# Side-chain swaps in a minibinder against a scorpion ALP1-like protein

The binder covers a mostly helical surface of the ALP1-like protein from Centruroides sculpturatus, where nonpolar side chains lie among charged residues and stretches of loop. It is a 63-residue minibinder that meets this surface with helices 2 and 3. All structures and binding outcomes here come from computational prediction, with nothing measured.

Target sequence, possibly a single domain: TVKEFNELRGCNSFPGVLGCIDGTHIPFTASKNEKVAHFNRKNFTSVILQAVCDAKLKFIDVFAGWPGSSNDARVFQRSPLYLKIKHNPEMISENYHLLGDSAYPLSKKLLTPYRDNGHLNNIKKYYNKTLSSTRIVIEQAFGQLFGRFRRLKHLHMFRRDLIPEVIITGCVLHNLCILYNDIPPDACAINGNLQNSSQNFGEEYQDGISKREEIANKLYANHNG

Starting binder: MNREELREHLDRLERMYDSPEVRDLIRWARKQVEKAENPEQYKRIEYYSKVLERLVLKLAAHQ

Here is the predicted structure of the unmutated complex.
Amino acid sequence: TVKEFNELRGCNSFPGVLGCIDGTHIPFTASKNEKVAHFNRKNFTSVILQAVCDAKLKFIDVFAGWPGSSNDARVFQRSPLYLKIKHNPEMISENYHLLGDSAYPLSKKLLTPYRDNGHLNNIKKYYNKTLSSTRIVIEQAFGQLFGRFRRLKHLHMFRRDLIPEVIITGCVLHNLCILYNDIPPDACAINGNLQNSSQNFGEEYQDGISKREEIANKLYANHNG
Amino acid sequence: MNREELREHLDRLERMYDSPEVRDLIRWARKQVEKAENPEQYKRIEYYSKVLERLVLKLAAHQ
């Protein structure tokens, strides 16, 4: 996985990437279910699909079904992935990490962009650019998923508790297509970013800051070398 | 499985649990059946149908 990410960008690639994480909304409409039609004054109802993909666009972790009102940090912190990492920190060695957008909590295991206050120096700007460029893979993976299985963009199910099963099956079929090199004709571009603030404090955050700074300096040195 | 056996299998799955979402997944699989030209492709579609069968059985059990 890390080797595949390195091949993506050569010597200017983001080092140590095991996968890219993101969340996306899966809208649904209850057909005869009065709950949504009865009192939904919001724009739409949805469930969250959180996924991690590798450089070949294969989903290596999926977590589906949390309410669409949830932010990415909350979904992540309640996910089996988070619990596995927390209880088995050695499963991701010190030199490796996931990449997330600014909605995710920064740590040694999950690197995120610097917050743009209008005053980022060139080192931080290049880090953010490289991170964003690398994270295109998760957007492409979602695009292929929805391009191959268009109904996943507009679920119309009577049994809301069964929606995650349909979403996960779509992800499994997508992975099989990747394994067999059965690429869909066109992938749908989607805006998968959910902009919410995350809680960034504590020892994990401080360790994340240190690792992020080290990588940012390394990336910039390679860029100028 | 050959093309006709795969068609019959997918037809059975659709009868077991009827929803627009399951129909869309099965329709995708049917397109793969009609495009298949060699035994390797039939084998791949057989795996797709087994994944769909697991989904359908789970959904039907919760009716």
């Amino acid at each position: 996985t890390v080797k595949e990410f390195n091949e993506l960008r050569g010597c200017n690639s983001f080092p140590g990437v095991l996968g890219c994480i993101d969340g996306t909304h899966i809208p649904f409409t209850a057909s005869k279910n009065e709950k949504v039609a009865h009192f939904n004054r919001k724009n739409f109802t949805s469930v969250i699909l959180q996924a991690v993909c590798d450089a070949k666009l294969k989903f290596i972790d999926v977590f589906a079904g949390w309410p669409g009102s949830s932010n990415d940090a909350r979904v992540f912190q309640r996910s089996p992935l988070y619990l596995k990492i927390k209880h088995n920190p050695e499963m991701i060695s010190e030199n490796y990490h996931l990449l997330g957008d600014s909605a995710y909590p920064l740590s040694k295991k999950l690197l995120t962009p610097y917050r743009d206050n209008g005053h980022l120096n060139n080192i931080k700007k290049y880090y953010n650019k490289t991170l964003s460029s690398t994270r295109i893979v998760i957007e492409q993976a979602f695009g292929q998923l929805f391009g191959r299985f268009r109904r996943l963009k507009h679920l119309h199910m009577f049994r809301r508790d069964l929606i995650p099963e349909v979403i996960i099956t779509g992800c499994v079929l997508h992975n099989l297509c990747i394994l067999y090199n059965d690429i869909p004709p066109d992938a749908c571009a989607i805006n998968g970013n959910l902009q919410n603030s995350s809680q960034n404090f504590g020892e994990e955050y401080q360790d994340g800051i240190s690792k992020r700074e080290e990588i940012a300096n390394k990336l910039y040195a390679n860029h100028n070398g | 499985m050959n093309r006709e056996e795969l068609r019959e299998h997918l037809d059975r799955l659709e009868r077991m649990y009827d929803s627009p979402e399951v129909r869309d997944l099965i329709r995708w699989a049917r397109k793969q059946v009609e495009k298949a030209e060699n035994p390797e492709q039939y084998k791949r579609i057989e795996y797709y149908s087994k994944v769909l069968e697991r989904l359908v059985l789970k959904l039907a059990a919760h009716q």

Each trial is built on, and compared with, the current lead, the best design up to that point. Swaps are always in the binder.

## Trial 1: D24E and W28F

In helix 2, D24 hydrogen-bonds to the backbone of target R151, while W28 rests against target R148, F149, L173 and C177. The double swap is predicted to bind more weakly. E24 adds a backbone bond to target R150, but F28 keeps only F149 and C177. Either swap could be responsible.

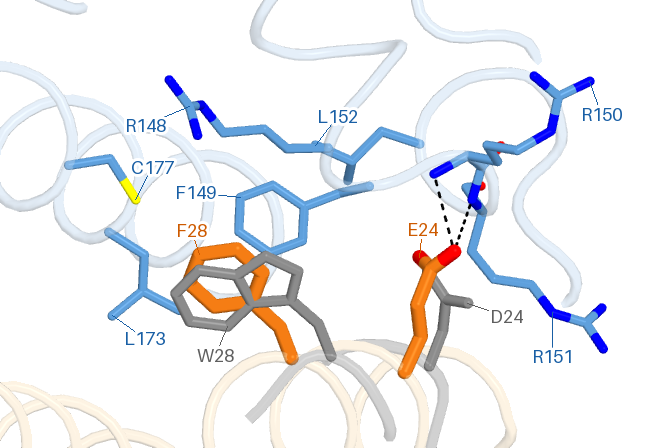
D24E and W28F near target F149, R150, R151 and C177, with old side chains gray, new ones orange and target residues blue. Throughout, dashed lines are the polar contacts of just the one model drawn; some don't hold up in repeat predictions, and the text doesn't count them.

## Trial 2: W28F, Y47E, S49V and H62N

W28 is again swapped, along with three helix 3 residues: Y47 grazes target Y180, S49 has no stable target contact, and H62 touches target L162 and bonds through backbone to R159. This set is expected to enhance affinity and becomes the current lead.

F28 retains R148, F149 and C177, and binder L25 picks up target L173. E47 hydrogen-bonds to Y180, N62 keeps the histidine's contacts, and V49 still has no steady partner. The new bond may help, but no swap is isolated.

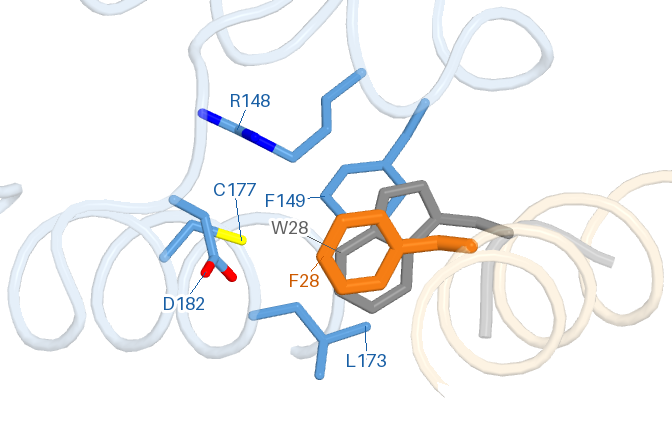
W28F beside target R148, F149, L173 and C177.

## Trial 3: L25V, R44W, Y48K and Q63K

L25 in helix 2 touches target F149, T169 and L173. In helix 3, R44 lies against target Y180 and bonds to its backbone, while Y48 contacts L173, L176 and Y180 and bonds to D182. The terminal Q63 brushes target R159.

The variant is predicted to bind far more weakly, and no reliable pose emerges. Shrinking a nonpolar contact, replacing the arginine or putting charge against leucines could each contribute.

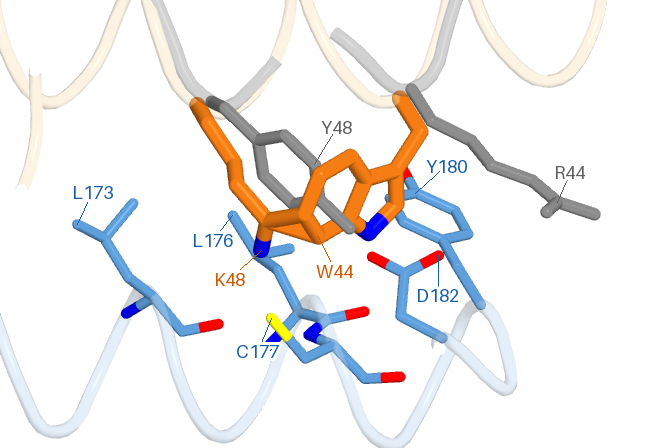
Y48K and R44W near target L176, Y180 and D182, with the variant overlaid on the earlier pose.

## Trial 4: V51Q

V51 in helix 3 sits against target V172 and L173. Glutamine here is expected to reduce affinity. It hydrogen-bonds to target T169 but loses L173, suggesting that a polar bond is a poor trade for nonpolar packing.

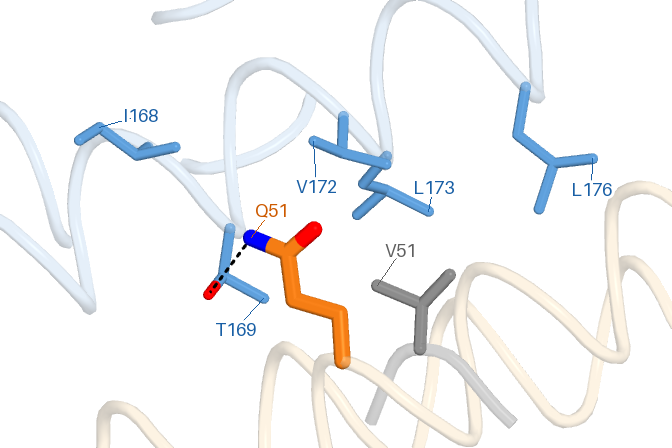
V51Q among target T169, V172 and L173.

## Trial 5: Y48Q and L52Y

Y48 spans target L173, L176, Y180 and D182, and L52, a turn along, touches L173. Much weaker binding is predicted for this pair. Q48 keeps only L176, while Y52 still meets L173. Lost aromatic coverage is a plausible cause, though added bulk at 52 may also matter.

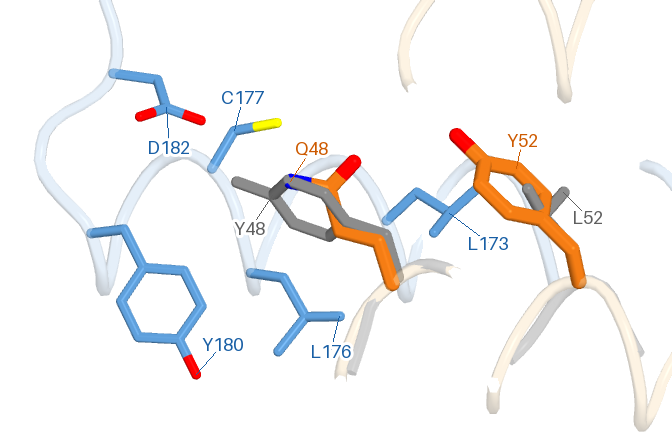
Y48Q and L52Y near target L173, L176 and Y180.

## Trial 6: Y48F

This swap removes only the hydroxyl of Y48, which bonds to target D182. Predicted affinity is essentially unchanged, and the current lead stays. F48 loses D182 and Y180 but contacts L173, L176 and C177, so the hydroxyl appears dispensable when the ring remains.

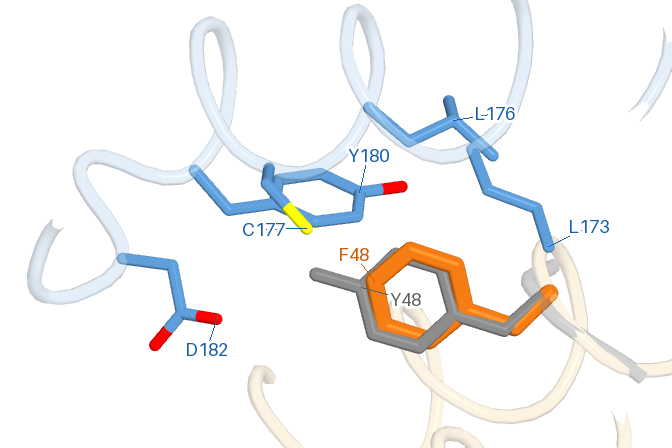
Y48F beside target L173, L176, C177 and D182.

## Trial 7: R44A

R44 meets both the side chain and the backbone of target Y180. Cutting it back to alanine is expected to reduce affinity sharply. A44 only skims target L176 and L179, and the binder shifts, with E21 and D24 losing contacts to target H156, M157 and R151. The arginine probably helps set the whole pose.

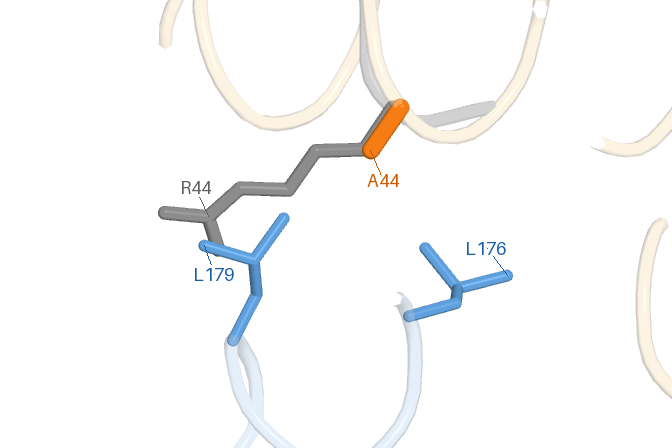
R44A near target L176 and L179, with the old binder overlaid on the new pose.

## Trial 8: R44W

Tryptophan now replaces the arginine that lies against target Y180. The design is predicted to bind far more weakly, with no dependable pose. Bulk alone apparently cannot replace a flexible, charged side chain, and this swap could by itself explain trial 3.

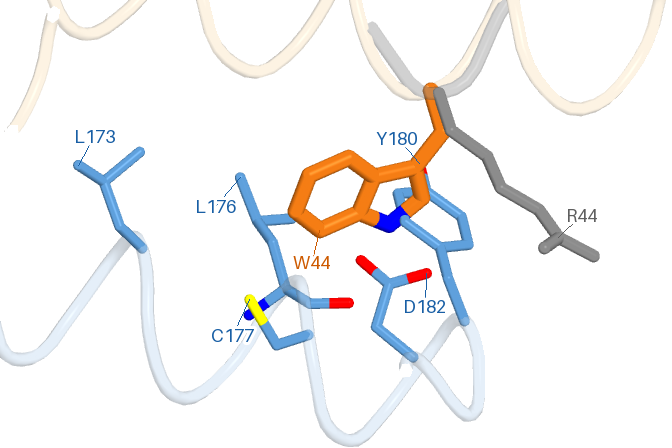
R44W near target Y180 and D182, with the variant overlaid on the earlier pose.

## Trial 9: E21M and R44L

E21 in helix 2 touches the target loop at L155, H156 and M157 and bonds to the H156 backbone, while R44 meets Y180. Making both nonpolar is expected to reduce affinity greatly. The placement is too uncertain to read contacts from, though the earlier swaps at 44 make R44L a suspect.

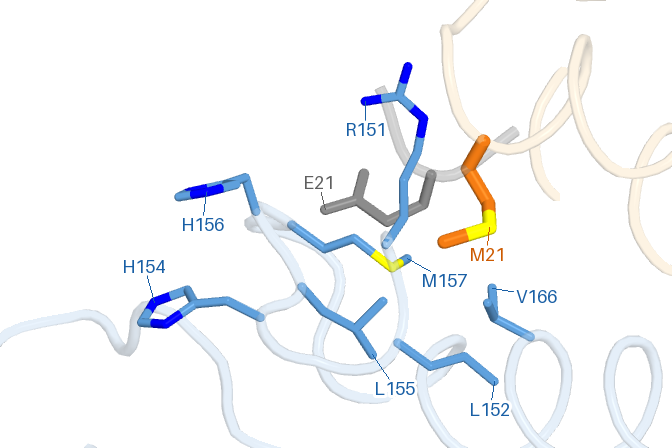
E21M near target L155, H156 and M157.

## Trial 10: E21Q and Y48F

E21 bonds to the target H156 backbone and Y48 to target D182. With both swapped, the design is predicted to bind more weakly. Q21 loses that bond and contacts target R151, L155 and V166, while F48 rests on L173 and L176. Since Y48F alone was neutral, losing the carboxylate at 21 is the likelier cause.

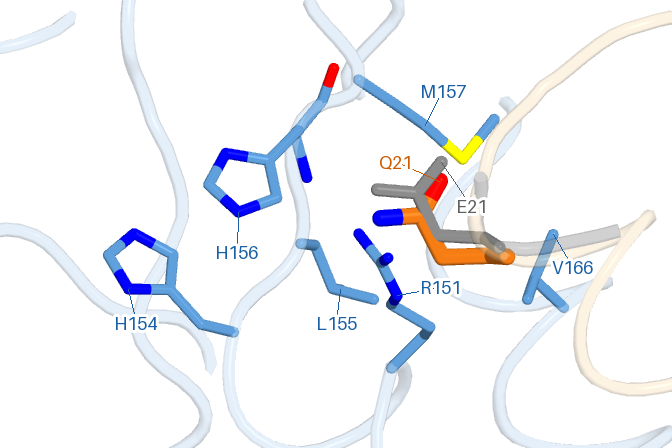
E21Q near target R151, L155, H156 and V166.

## Trial 11: Y17W and D24W

Y17, in a binder loop, just reaches target M157, and D24 bonds to the backbone of target R150 and R151. The two tryptophans are expected to reduce affinity. W17 meets target L162 and W24 lies on F149 and R151, but the backbone bonds vanish and binder L25 loses L173. The added packing may not repay those losses.

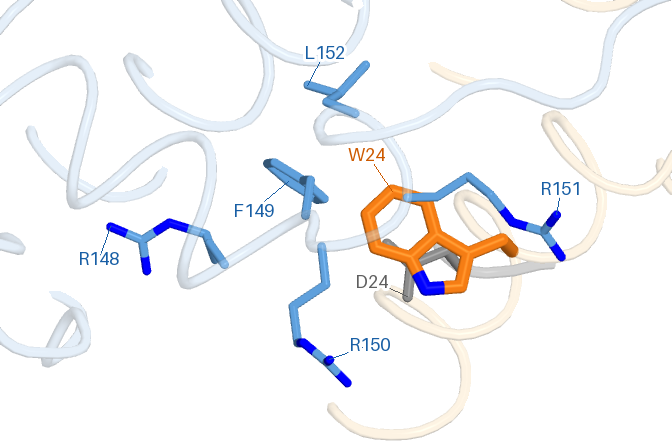
D24W beside target F149, R150 and R151.

## Trial 12: D24Q

D24, with its backbone bonds to target R150 and R151, is swapped alone. Weaker binding is predicted. Q24 keeps both bonds and adds F149, so the contacts do not explain the result. Together with trial 1, it hints that aspartate's short reach matters, perhaps along with its charge.

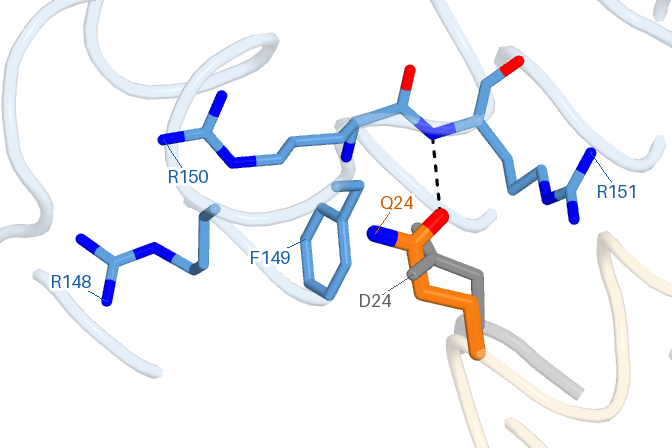
D24Q beside target F149, R150 and R151.

## Trial 13: L25I and R44Y

L25 lies among target F149, T169 and L173, and R44 against Y180. This variant is predicted to bind much more weakly and has no trustworthy pose. That fits the other replacements of R44, leaving the effect of isoleucine unknown.

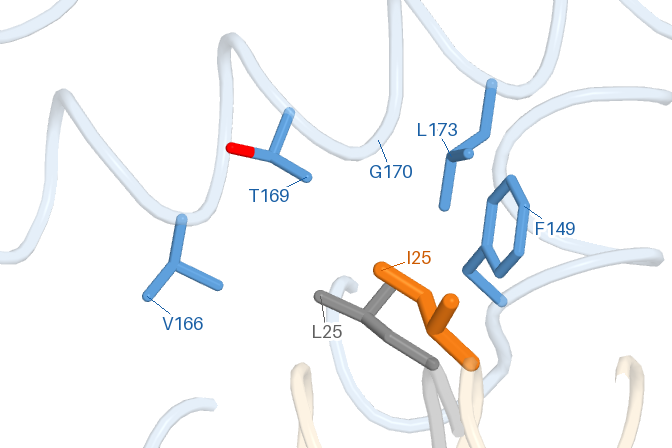
L25I near target F149, T169 and L173, with the variant overlaid on the earlier pose.

## Trial 14: E21V

E21 reaches the target loop from L155 to M157. Valine is expected to reduce affinity. It touches only target R151 and V166, and is probably too short for the loop, as well as unable to make a side-chain hydrogen bond.

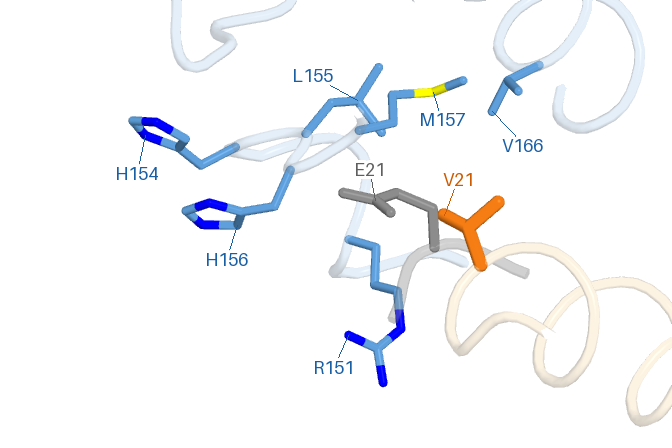
E21V near target R151, H156 and V166.

## Trial 15: L25M and Y48F

L25 contacts target F149, T169 and L173, while Y48 covers L173, L176 and Y180 and bonds to D182. The pair is predicted to bind more tightly and is carried forward as the current lead.

M25 keeps the leucine's partners, F48 touches L173, and binder E21 gains target V166. As Y48F alone was neutral, the flexible methionine may fit this patch better, although the swaps could depend on each other.

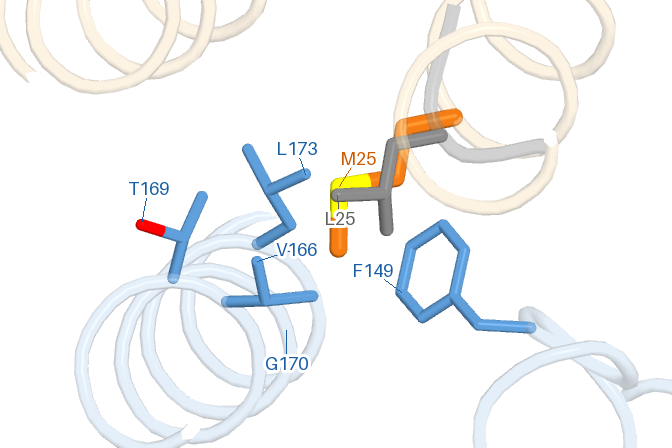
L25M among target F149, T169 and L173.

## Trial 16: Q32K

Q32 in helix 2 makes only glancing contact with target D182. Lysine is expected to enhance affinity, and this variant becomes the current lead. K32 forms a salt bridge with D182, likely the source of the gain. Binder R44 loses its backbone bond to Y180, so that bond cannot be the arginine's whole value.

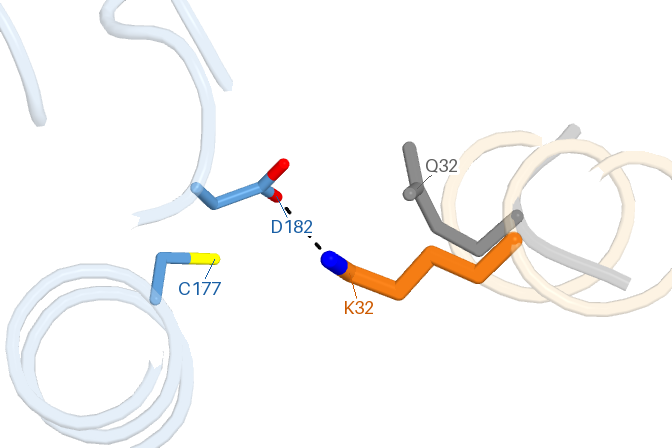
Q32K near target C177 and D182.

## Trial 17: E21L

E21 now touches target R151, L155 and V166 and still bonds to the H156 backbone. With leucine, the design is predicted to bind more weakly. L21 contacts R151, L152 and V166, but the loop bond is gone, as is binder D24's bond to R150. Nonpolar packing again seems unable to replace the carboxylate.

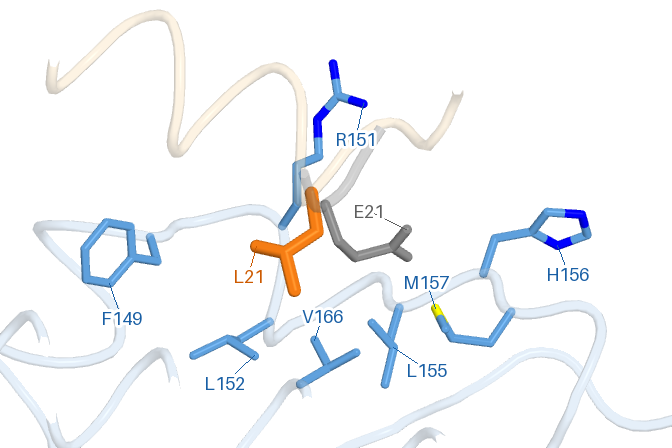
E21L near target R151, L152, H156 and V166.

## The resulting design

The best design comes from trial 16 and carries L25M, W28F, Q32K, Y47E, Y48F, S49V and H62N. It is predicted to bind far more tightly than the starting binder, with a confidently modelled interface.

Final binder: MNREELREHLDRLERMYDSPEVRDMIRFARKKVEKAENPEQYKRIEEFVKVLERLVLKLAANQ

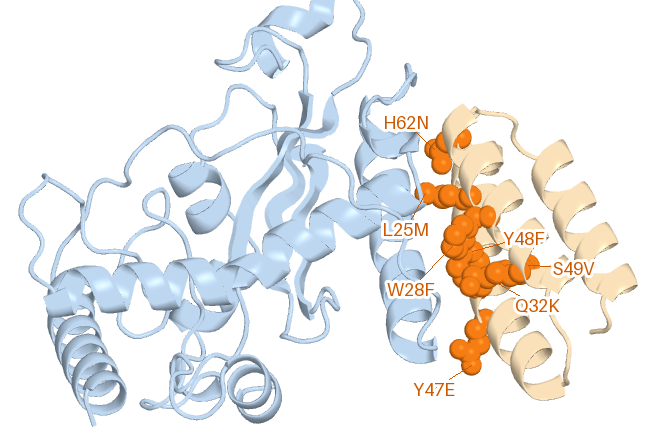
The whole final complex, with the target pale blue, the binder pale orange and side chains changed from the start as orange spheres.

## What this target wants

The predictions favor a nonpolar center, with binder M25, F28, F48, V51 and L52 covering target F149, V172, L173, L176 and C177. Either tyrosine or phenylalanine serves at 48. Binder L55 and L59 extend this surface toward target V166 and L162, beside a salt bridge from K58 to target E165, though these three were never varied.

The edges call for specific polar side chains. At one end, the predictions favor glutamate at 21 for the target H156 backbone and aspartate at 24 for the backbone around R150. At the other, they favor lysine at 32 for target D182 and arginine at 44 against Y180, which E47 also hydrogen-bonds to.

Above all, the predictions argue against replacing R44, since every variant without it fares far worse. They also disfavor uncharged residues at 21, longer ones at 24 and glutamine at 51, and less certainly lysine or glutamine at 48.